# Substitutions in a nanobody directed at YhbY

The target is the ribosome assembly RNA-binding protein YhbY from Gammaproteobacteria.

Target sequence: MSLQARERRNLRRVGHHLDPVVTIGDGGVSDGVIAETNRALKDHELIKVRLPAVEREDRRALADALCAACRAELVQSIGRIVLIYRAAAEPDPNKSNVLRHQLAR

Starting nanobody, numbered sequentially along the chain: QVQLQESGGGLVQPGGSLRLSCAASGSTSSILITGWYRQVPGKERELVATILDNGNPYFADSARGRFTISRGNAKNTVYLQMNNLKPEDTAVYYCWSLSNLGGLRSTWGQGTQVTVSS

The two are predicted to dock like this:
Amino acid sequence: MSLQARERRNLRRVGHHLDPVVTIGDGGVSDGVIAETNRALKDHELIKVRLPAVEREDRRALADALCAACRAELVQSIGRIVLIYRAAAEPDPNKSNVLRHQLAR
Amino acid sequence: QVQLQESGGGLVQPGGSLRLSCAASGSTSSILITGWYRQVPGKERELVATILDNGNPYFADSARGRFTISRGNAKNTVYLQMNNLKPEDTAVYYCWSLSNLGGLRSTWGQGTQVTVSS
């Protein structure tokens, strides 16, 4: 499943001011990090994840591994932060960053 | 330090199977995650599959259902079993590992060519 360019641009705009809600630590992409990320995606659909302070190539590899494990799309990567997306089957308008942004318009 | 050596690539017809091996040496007890990436010339490397130190596997969409990843009995070798191969699976396959050696550090292998051609 792949996002089109217009969808990516919109998600980047929505995500601009979000704070990270998941952090990948010295354990890398663990089952615990995966479970936490899946819960955050289910609740919010669009989230930021903080990566560890490692080389850029390693940060990209960690982000790719996390997205594969969570079936999420990598929307944007800036420094140690990645913005990732997974549409929820039944998004909650009080929790979804995408729906909350649409309603605040 | 961790060193990785891939093997098992080759030429296979569509629908065929190959098993890639990634043998790790050096500080192998520090490995947290091992994975396979692949690269077609002119494109970026893309993830295929990973396996955590506890044996849990994860797959990119392109590999899910056709490929499996496992660890050998000695735990220093990771295998990628590729079934029902298609021409679009043609690429150089790289082994990658992430270790904690007083900080996170990655290592890439040299790559092994997989060619799927009728």
């Amino acid at each position: 499943m792949s996002l089109q360019a217009r969808e990516r641009r919109n998600l980047r705009r929505v995500g601009h001011h979000l704070d990270p809600v998941v952090t990948i630590g010295d354990g890398g992409v663990s089952d615990g990090v995966i479970a936490e990320t899946n819960r955050a995606l289910k609740d919010h659909e669009l989230i930021k994840v903080r990566l560890p302070a490692v080389e850029r190539e390693d940060r990209r590899a960690l982000a790719d591994a996390l997205c594969a494990a969570c079936r999420a799309e990598l929307v944007q990567s800036i420094g140690r932060i990645v913005l990732i997306y997974r549409a929820a089957a039944e998004p909650d308008p009080n929790k979804s960053n995408v729906l909350r942004h649409q309603l605040a318009r | 330090q961790v060193q990785l050596q891939e093997s098992g690539g080759g030429l296979v017809q569509p629908g065929g199977s190959l098993r890639l091996s990634c043998a790790a040496s050096g500080s192998t007890s520090s490995i947290l995650i091992t994975g396979w990436y692949r690269q077609v010339p002119g494109k970026e490397r893309e993830l295929v599959a990973t396996i955590l130190d506890n044996g849990n596997p994860y797959f990119a969409d392109s590999a899910r259902g056709r490929f499996t990843i496992s660890r050998g009995n000695a735990k220093n070798t990771v295998y990628l079993q590729m079934n029902n191969l298609k021409p679009e699976d043609t690429a150089v396959y790289y082994c990658w590992s992430l270790s904690n050696l007083g900080g996170l550090r990655s290592t890439w292998g040299q790559g092994t060519q997989v060619t799927v051609s009728s």

All structures and outcomes described here are computed predictions, not experimental measurements.

## 1. Asparagine in place of Leu52

Per the model, asparagine in place of binder Leu52 probably lowers affinity relative to the starting design, which remains the incumbent. This CDR2 leucine only grazes target Val29, Ser30 and Asp31, whereas asparagine hydrogen-bonds to Asp31. The new bond may not repay the cost of stripping water from the amide.

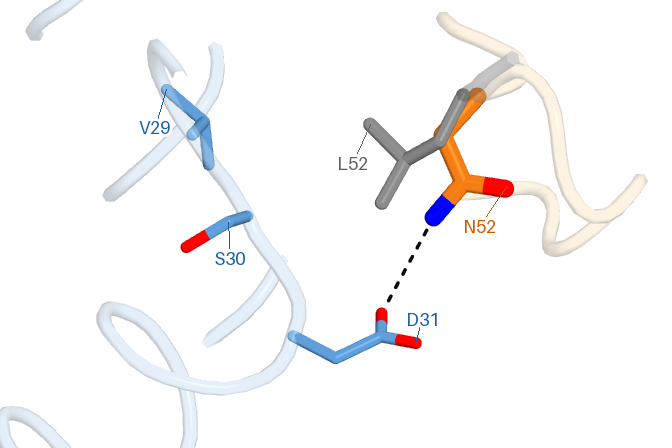
Asparagine (orange) in place of binder Leu52 (gray), with target Val29, Ser30 and Asp31 (blue). Dashes in these pictures mark polar contacts in a single prediction; only those that persist from model to model count as bonds in the text.

## 2. Glutamate in place of Ser106

With glutamate in place of Ser106 in CDR3, the nanobody is predicted to bind far more loosely than the incumbent. Serine hydrogen-bonds to target Asp58, while the variant cannot be placed reliably. A longer, negatively charged side chain plausibly both crowds and repels that aspartate.

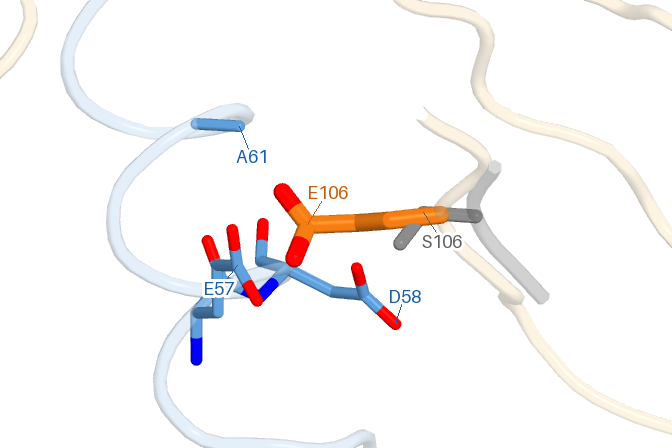
Glutamate in place of Ser106, overlaid on the incumbent's pose, with target Glu57, Asp58 and Ala61.

## 3. Phenylalanine in place of Leu104

The computed effect of phenylalanine in place of Leu104 is negative for binding. This CDR3 leucine rests against target Asp26 and Pro52, and the variant's binding geometry is uncertain. A rigid ring may fit these loops less well.

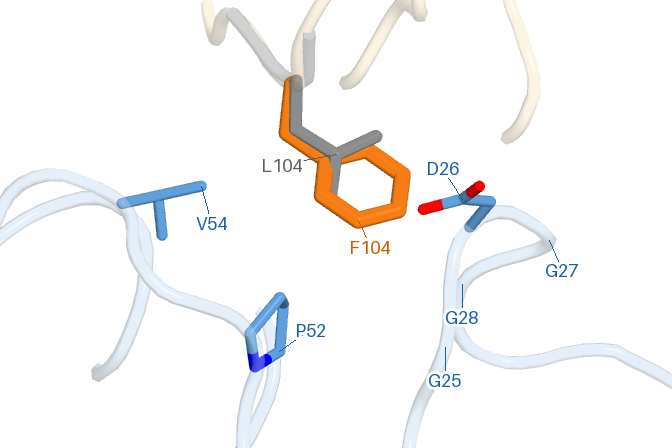
Phenylalanine in place of Leu104, near target Asp26, Pro52 and Val54.

## 4. Leucine in place of Tyr58

Leucine in place of Tyr58 is predicted to underperform the incumbent by a wide margin. The CDR2 tyrosine lies against Ile34 and Ala69 on the target's helices, and no dependable arrangement emerges without it. Leucine probably lacks the reach and flat surface to bridge them.

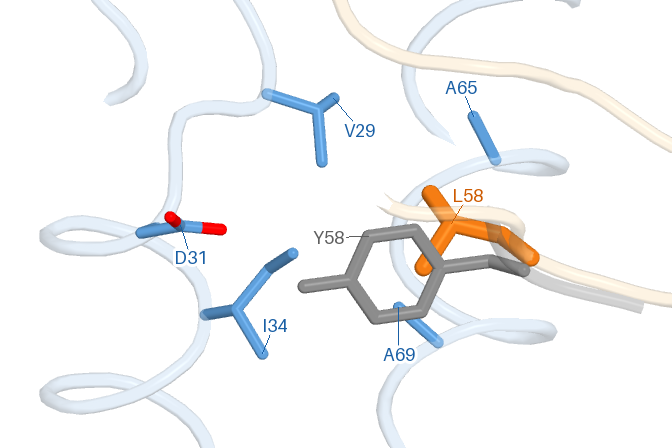
Leucine in place of Tyr58, near target Asp31, Ile34 and Ala69.

## 5. Arginine in place of Ser106

When arginine is introduced in place of binder Ser106, predicted binding declines sharply. Serine's hydrogen bond to target Asp58 gives way to a poorly defined complex, although arginine could in principle pair with aspartate. Since both charges fare badly, limited room is the likelier explanation.

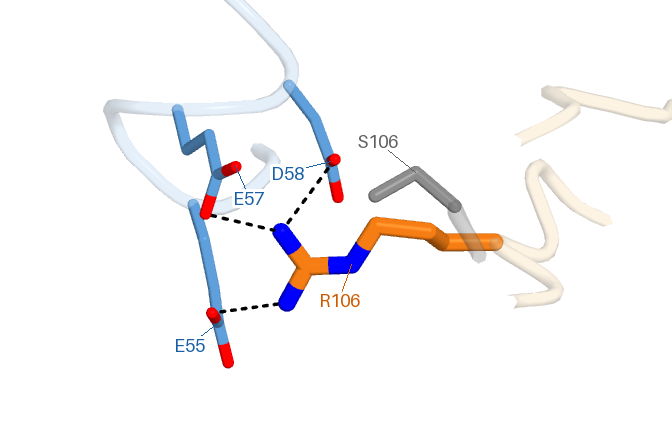
Arginine in place of Ser106, with target Glu55, Glu57 and Asp58.

## 6. Threonine in place of Asn100

Threonine in place of Asn100 in CDR3 is a predicted regression from the incumbent. Both side chains merely brush target Asp26, so the contacts do not explain the difference.

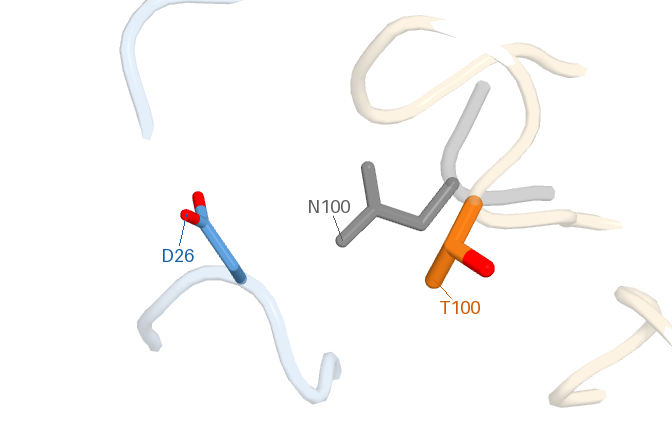
Threonine in place of Asn100, with target Asp26.

## 7. Valine in place of Ile33

According to the model, valine in place of Ile33 in CDR1 probably reduces affinity. A faint contact with target Ala65 is exchanged for a faint one with target Val29. The shorter side chain gains no firm interaction, but these marginal contacts leave the cause unclear.

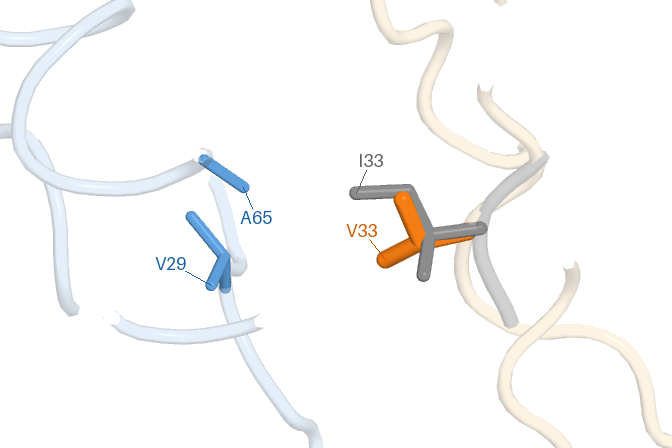
Valine in place of Ile33, with target Val29 and Ala65.

## 8. Lysine in place of Leu98

Lysine in place of Leu98 is expected to give a much looser binder than the incumbent. This CDR3 leucine sits against target Leu62, whereas the variant finds no convincing placement. Burying a charge beside that nonpolar side chain is probably costly.

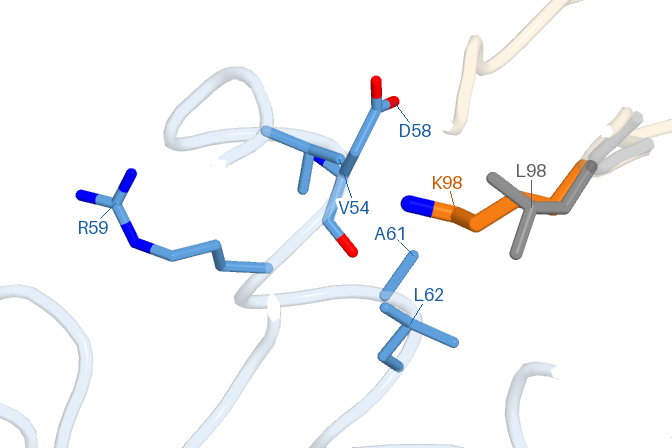
Lysine in place of Leu98, overlaid on the incumbent's pose, near target Val54, Asp58 and Leu62.

## 9. Aspartate in place of Leu98

For aspartate in place of binder Leu98, the computed outcome is strongly negative. Leucine's contact with target Leu62 again gives way to an uncertain complex. Together with the previous round, this suggests that the site needs nonpolar surface and tolerates neither charge.

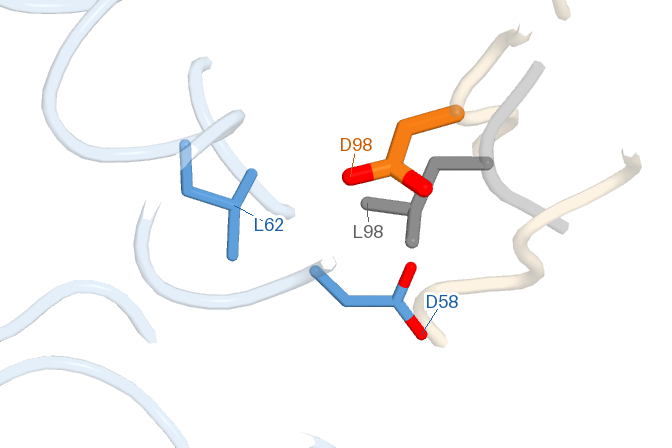
Aspartate in place of Leu98, with target Asp58 and Leu62.

## 10. Tryptophan in place of Leu98

Tryptophan in place of binder Leu98 outperforms the incumbent in the model and is carried forward. It keeps the contact with target Leu62, extends to Gly28, Pro52 and Val54, and hydrogen-bonds to the backbone of Asp26. The indole appears to fill a largely nonpolar space between helix and loops, while supplying a donor that leucine lacks.

Elsewhere, binder Ile33 now meets target Val29, binder Leu47 meets target Ala68, and binder Asp61 forms a salt bridge with target Arg71.

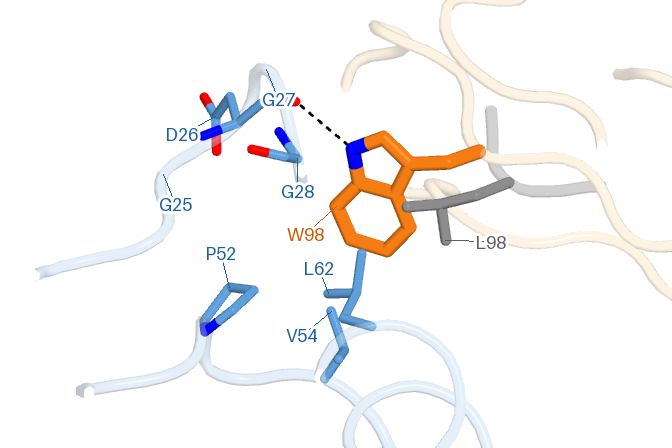
Tryptophan in place of Leu98, near target Asp26, Gly28, Pro52, Val54 and Leu62.

## 11. Arginine in place of Trp96

With arginine in place of Trp96 in the new incumbent, modelled binding falls steeply. This CDR3 tryptophan covers target Ala61 and Leu62, and the variant has no well-defined position on the target. A flexible, charged side chain is probably a poor partner for this hydrophobic patch of helix.

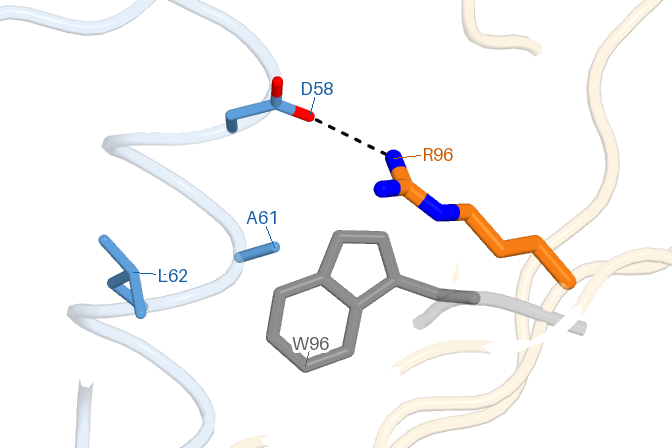
Arginine in place of Trp96, with target Asp58, Ala61 and Leu62.

## 12. Valine in place of Phe59

Valine in place of Phe59 in CDR2 is a predicted step back from the incumbent. Phenylalanine only skims target Ala68, and valine makes no persistent target contact. Binder Leu47 also loses its contact with that alanine, so the ring may support neighbouring packing.

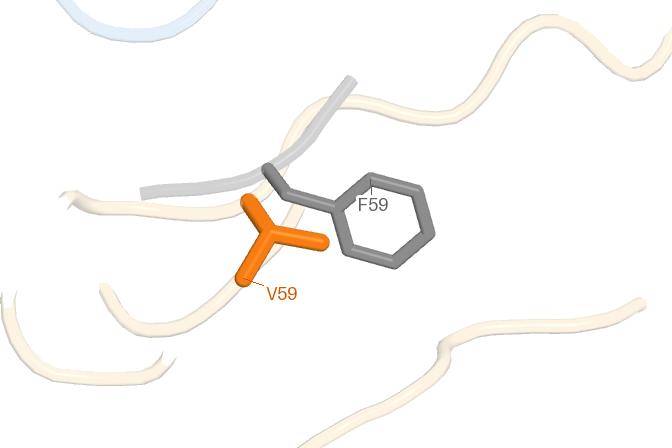
Valine in place of Phe59, with no target residue near enough to draw.

## 13. Aspartate in place of Ile33

Per the model, aspartate in place of binder Ile33 probably boosts affinity, and it joins Trp98 in the incumbent. Isoleucine lies against target Gly28 and Val29, whereas aspartate hydrogen-bonds to the Val29 backbone. An available backbone amide in this loop plausibly suits a short acceptor better than a hydrocarbon.

Binder Arg45 also gains contact with target Glu57. The predicted improvement comes despite losing binder Leu47's contact with target Ala68 and a hydrogen bond from binder Tyr58 to target Asp31.

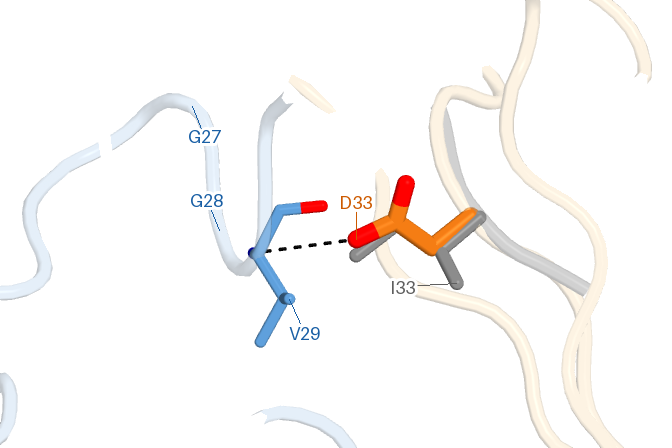
Aspartate in place of Ile33, with target Gly27, Gly28 and Val29.

## 14. Isoleucine in place of Thr50

Isoleucine in place of Thr50 in CDR2 is computed to be positive for binding and is retained alongside Asp33 and Trp98. Both side chains contact target Ala65, but the wholly nonpolar isoleucine probably matches its methyl group better. Binder Tyr58 regains its hydrogen bond to target Asp31, while binder Trp108 loses contact with target Glu57.

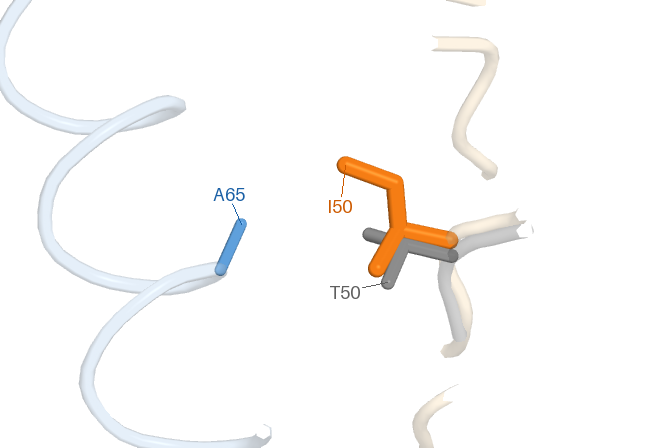
Isoleucine in place of Thr50, with target Ala65.

## 15. Asparagine in place of Leu52

Asparagine in place of binder Leu52, now tested in the updated incumbent, roughly matches it in predicted binding and is not adopted. Leucine by now rests against target Ser30 and Asp31; asparagine instead hydrogen-bonds to Asp31 and the Val29 backbone.

Binder Asn54 shifts its hydrogen bond to the backbone of target Asp31 and settles against that residue. Meanwhile, binder Tyr58 loses its bond to target Asp31, and binder Asp61 its salt bridge with target Arg71. Gains and losses seem to cancel, and the contrast with round 1 suggests that a substitution's effect depends on its surroundings.

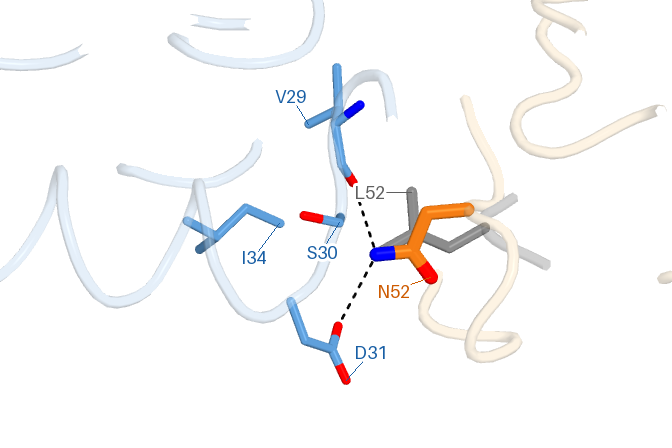
Asparagine in place of Leu52, with target Val29, Ser30, Asp31 and Ile34.

## 16. Valine in place of Thr34

When valine is introduced in place of Thr34 in CDR1, predicted binding holds about steady, and the incumbent stands. Neither of these similarly shaped residues contacts the target consistently. Binder Trp108 recovers its contact with target Glu57 without evident benefit.

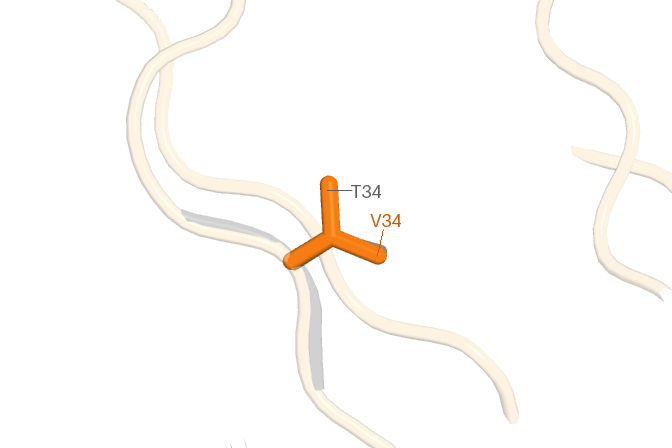
Valine in place of Thr34, with no target residue close enough to show.

## 17. Tyrosine in place of Leu52

Tyrosine in place of binder Leu52 is a large predicted regression from the incumbent. Leucine fits against target Ser30 and Asp31, but the variant yields no trustworthy complex. Because the smaller asparagine is tolerated in this same background, excess bulk is a plausible cause.

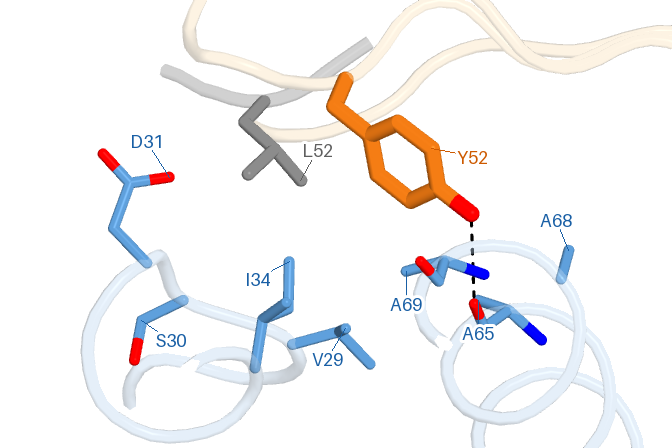
Tyrosine in place of Leu52, near target Val29, Ser30, Asp31 and Ile34.

## The final design and what the predictions favor

The best design carries aspartate in place of Ile33, isoleucine in place of Thr50 and tryptophan in place of Leu98. Its interface is modelled with confidence, and it is predicted to bind far better than the starting nanobody.

Final sequence: QVQLQESGGGLVQPGGSLRLSCAASGSTSSILDTGWYRQVPGKERELVAIILDNGNPYFADSARGRFTISRGNAKNTVYLQMNNLKPEDTAVYYCWSWSNLGGLRSTWGQGTQVTVSS

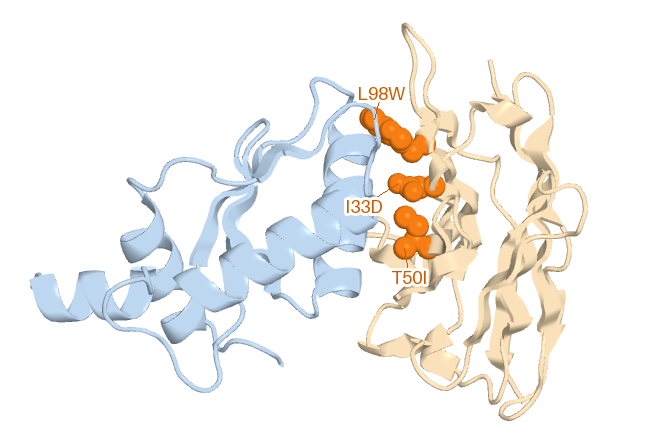
The final complex, with the target pale blue, the binder pale orange and the side chains that differ from the start as orange spheres.

The predictions favor a nonpolar core over the target's helices. Binder Trp96 covers target Ala61 and Leu62, binder Ile50 meets target Ala65, and binder Tyr58 spans target Ile34 and Ala69. At binder position 98, they favor a large aromatic that reaches from target Leu62 into the adjacent loops and donates a hydrogen bond to the backbone.

Around this core, they favor well-placed polar groups: a short acceptor at binder position 33 for the target Val29 backbone, and a small hydroxyl at position 106 for target Asp58. In the final model, binder Asn54, Asn56 and Tyr58 also hydrogen-bond to target Asp31. Salt bridges link binder Glu44 to target Arg56 and Arg60, binder Asp61 to target Arg71, and binder Arg105 to target Asp26, though no round tests these directly.

On the binder, the predictions argue most strongly against charge at positions 96 and 98, long charged side chains at 106, loss of the ring at 58 and a bulky ring at 52. They also favor leaving Phe59, Asn100 and Leu104 in place over the alternatives tried.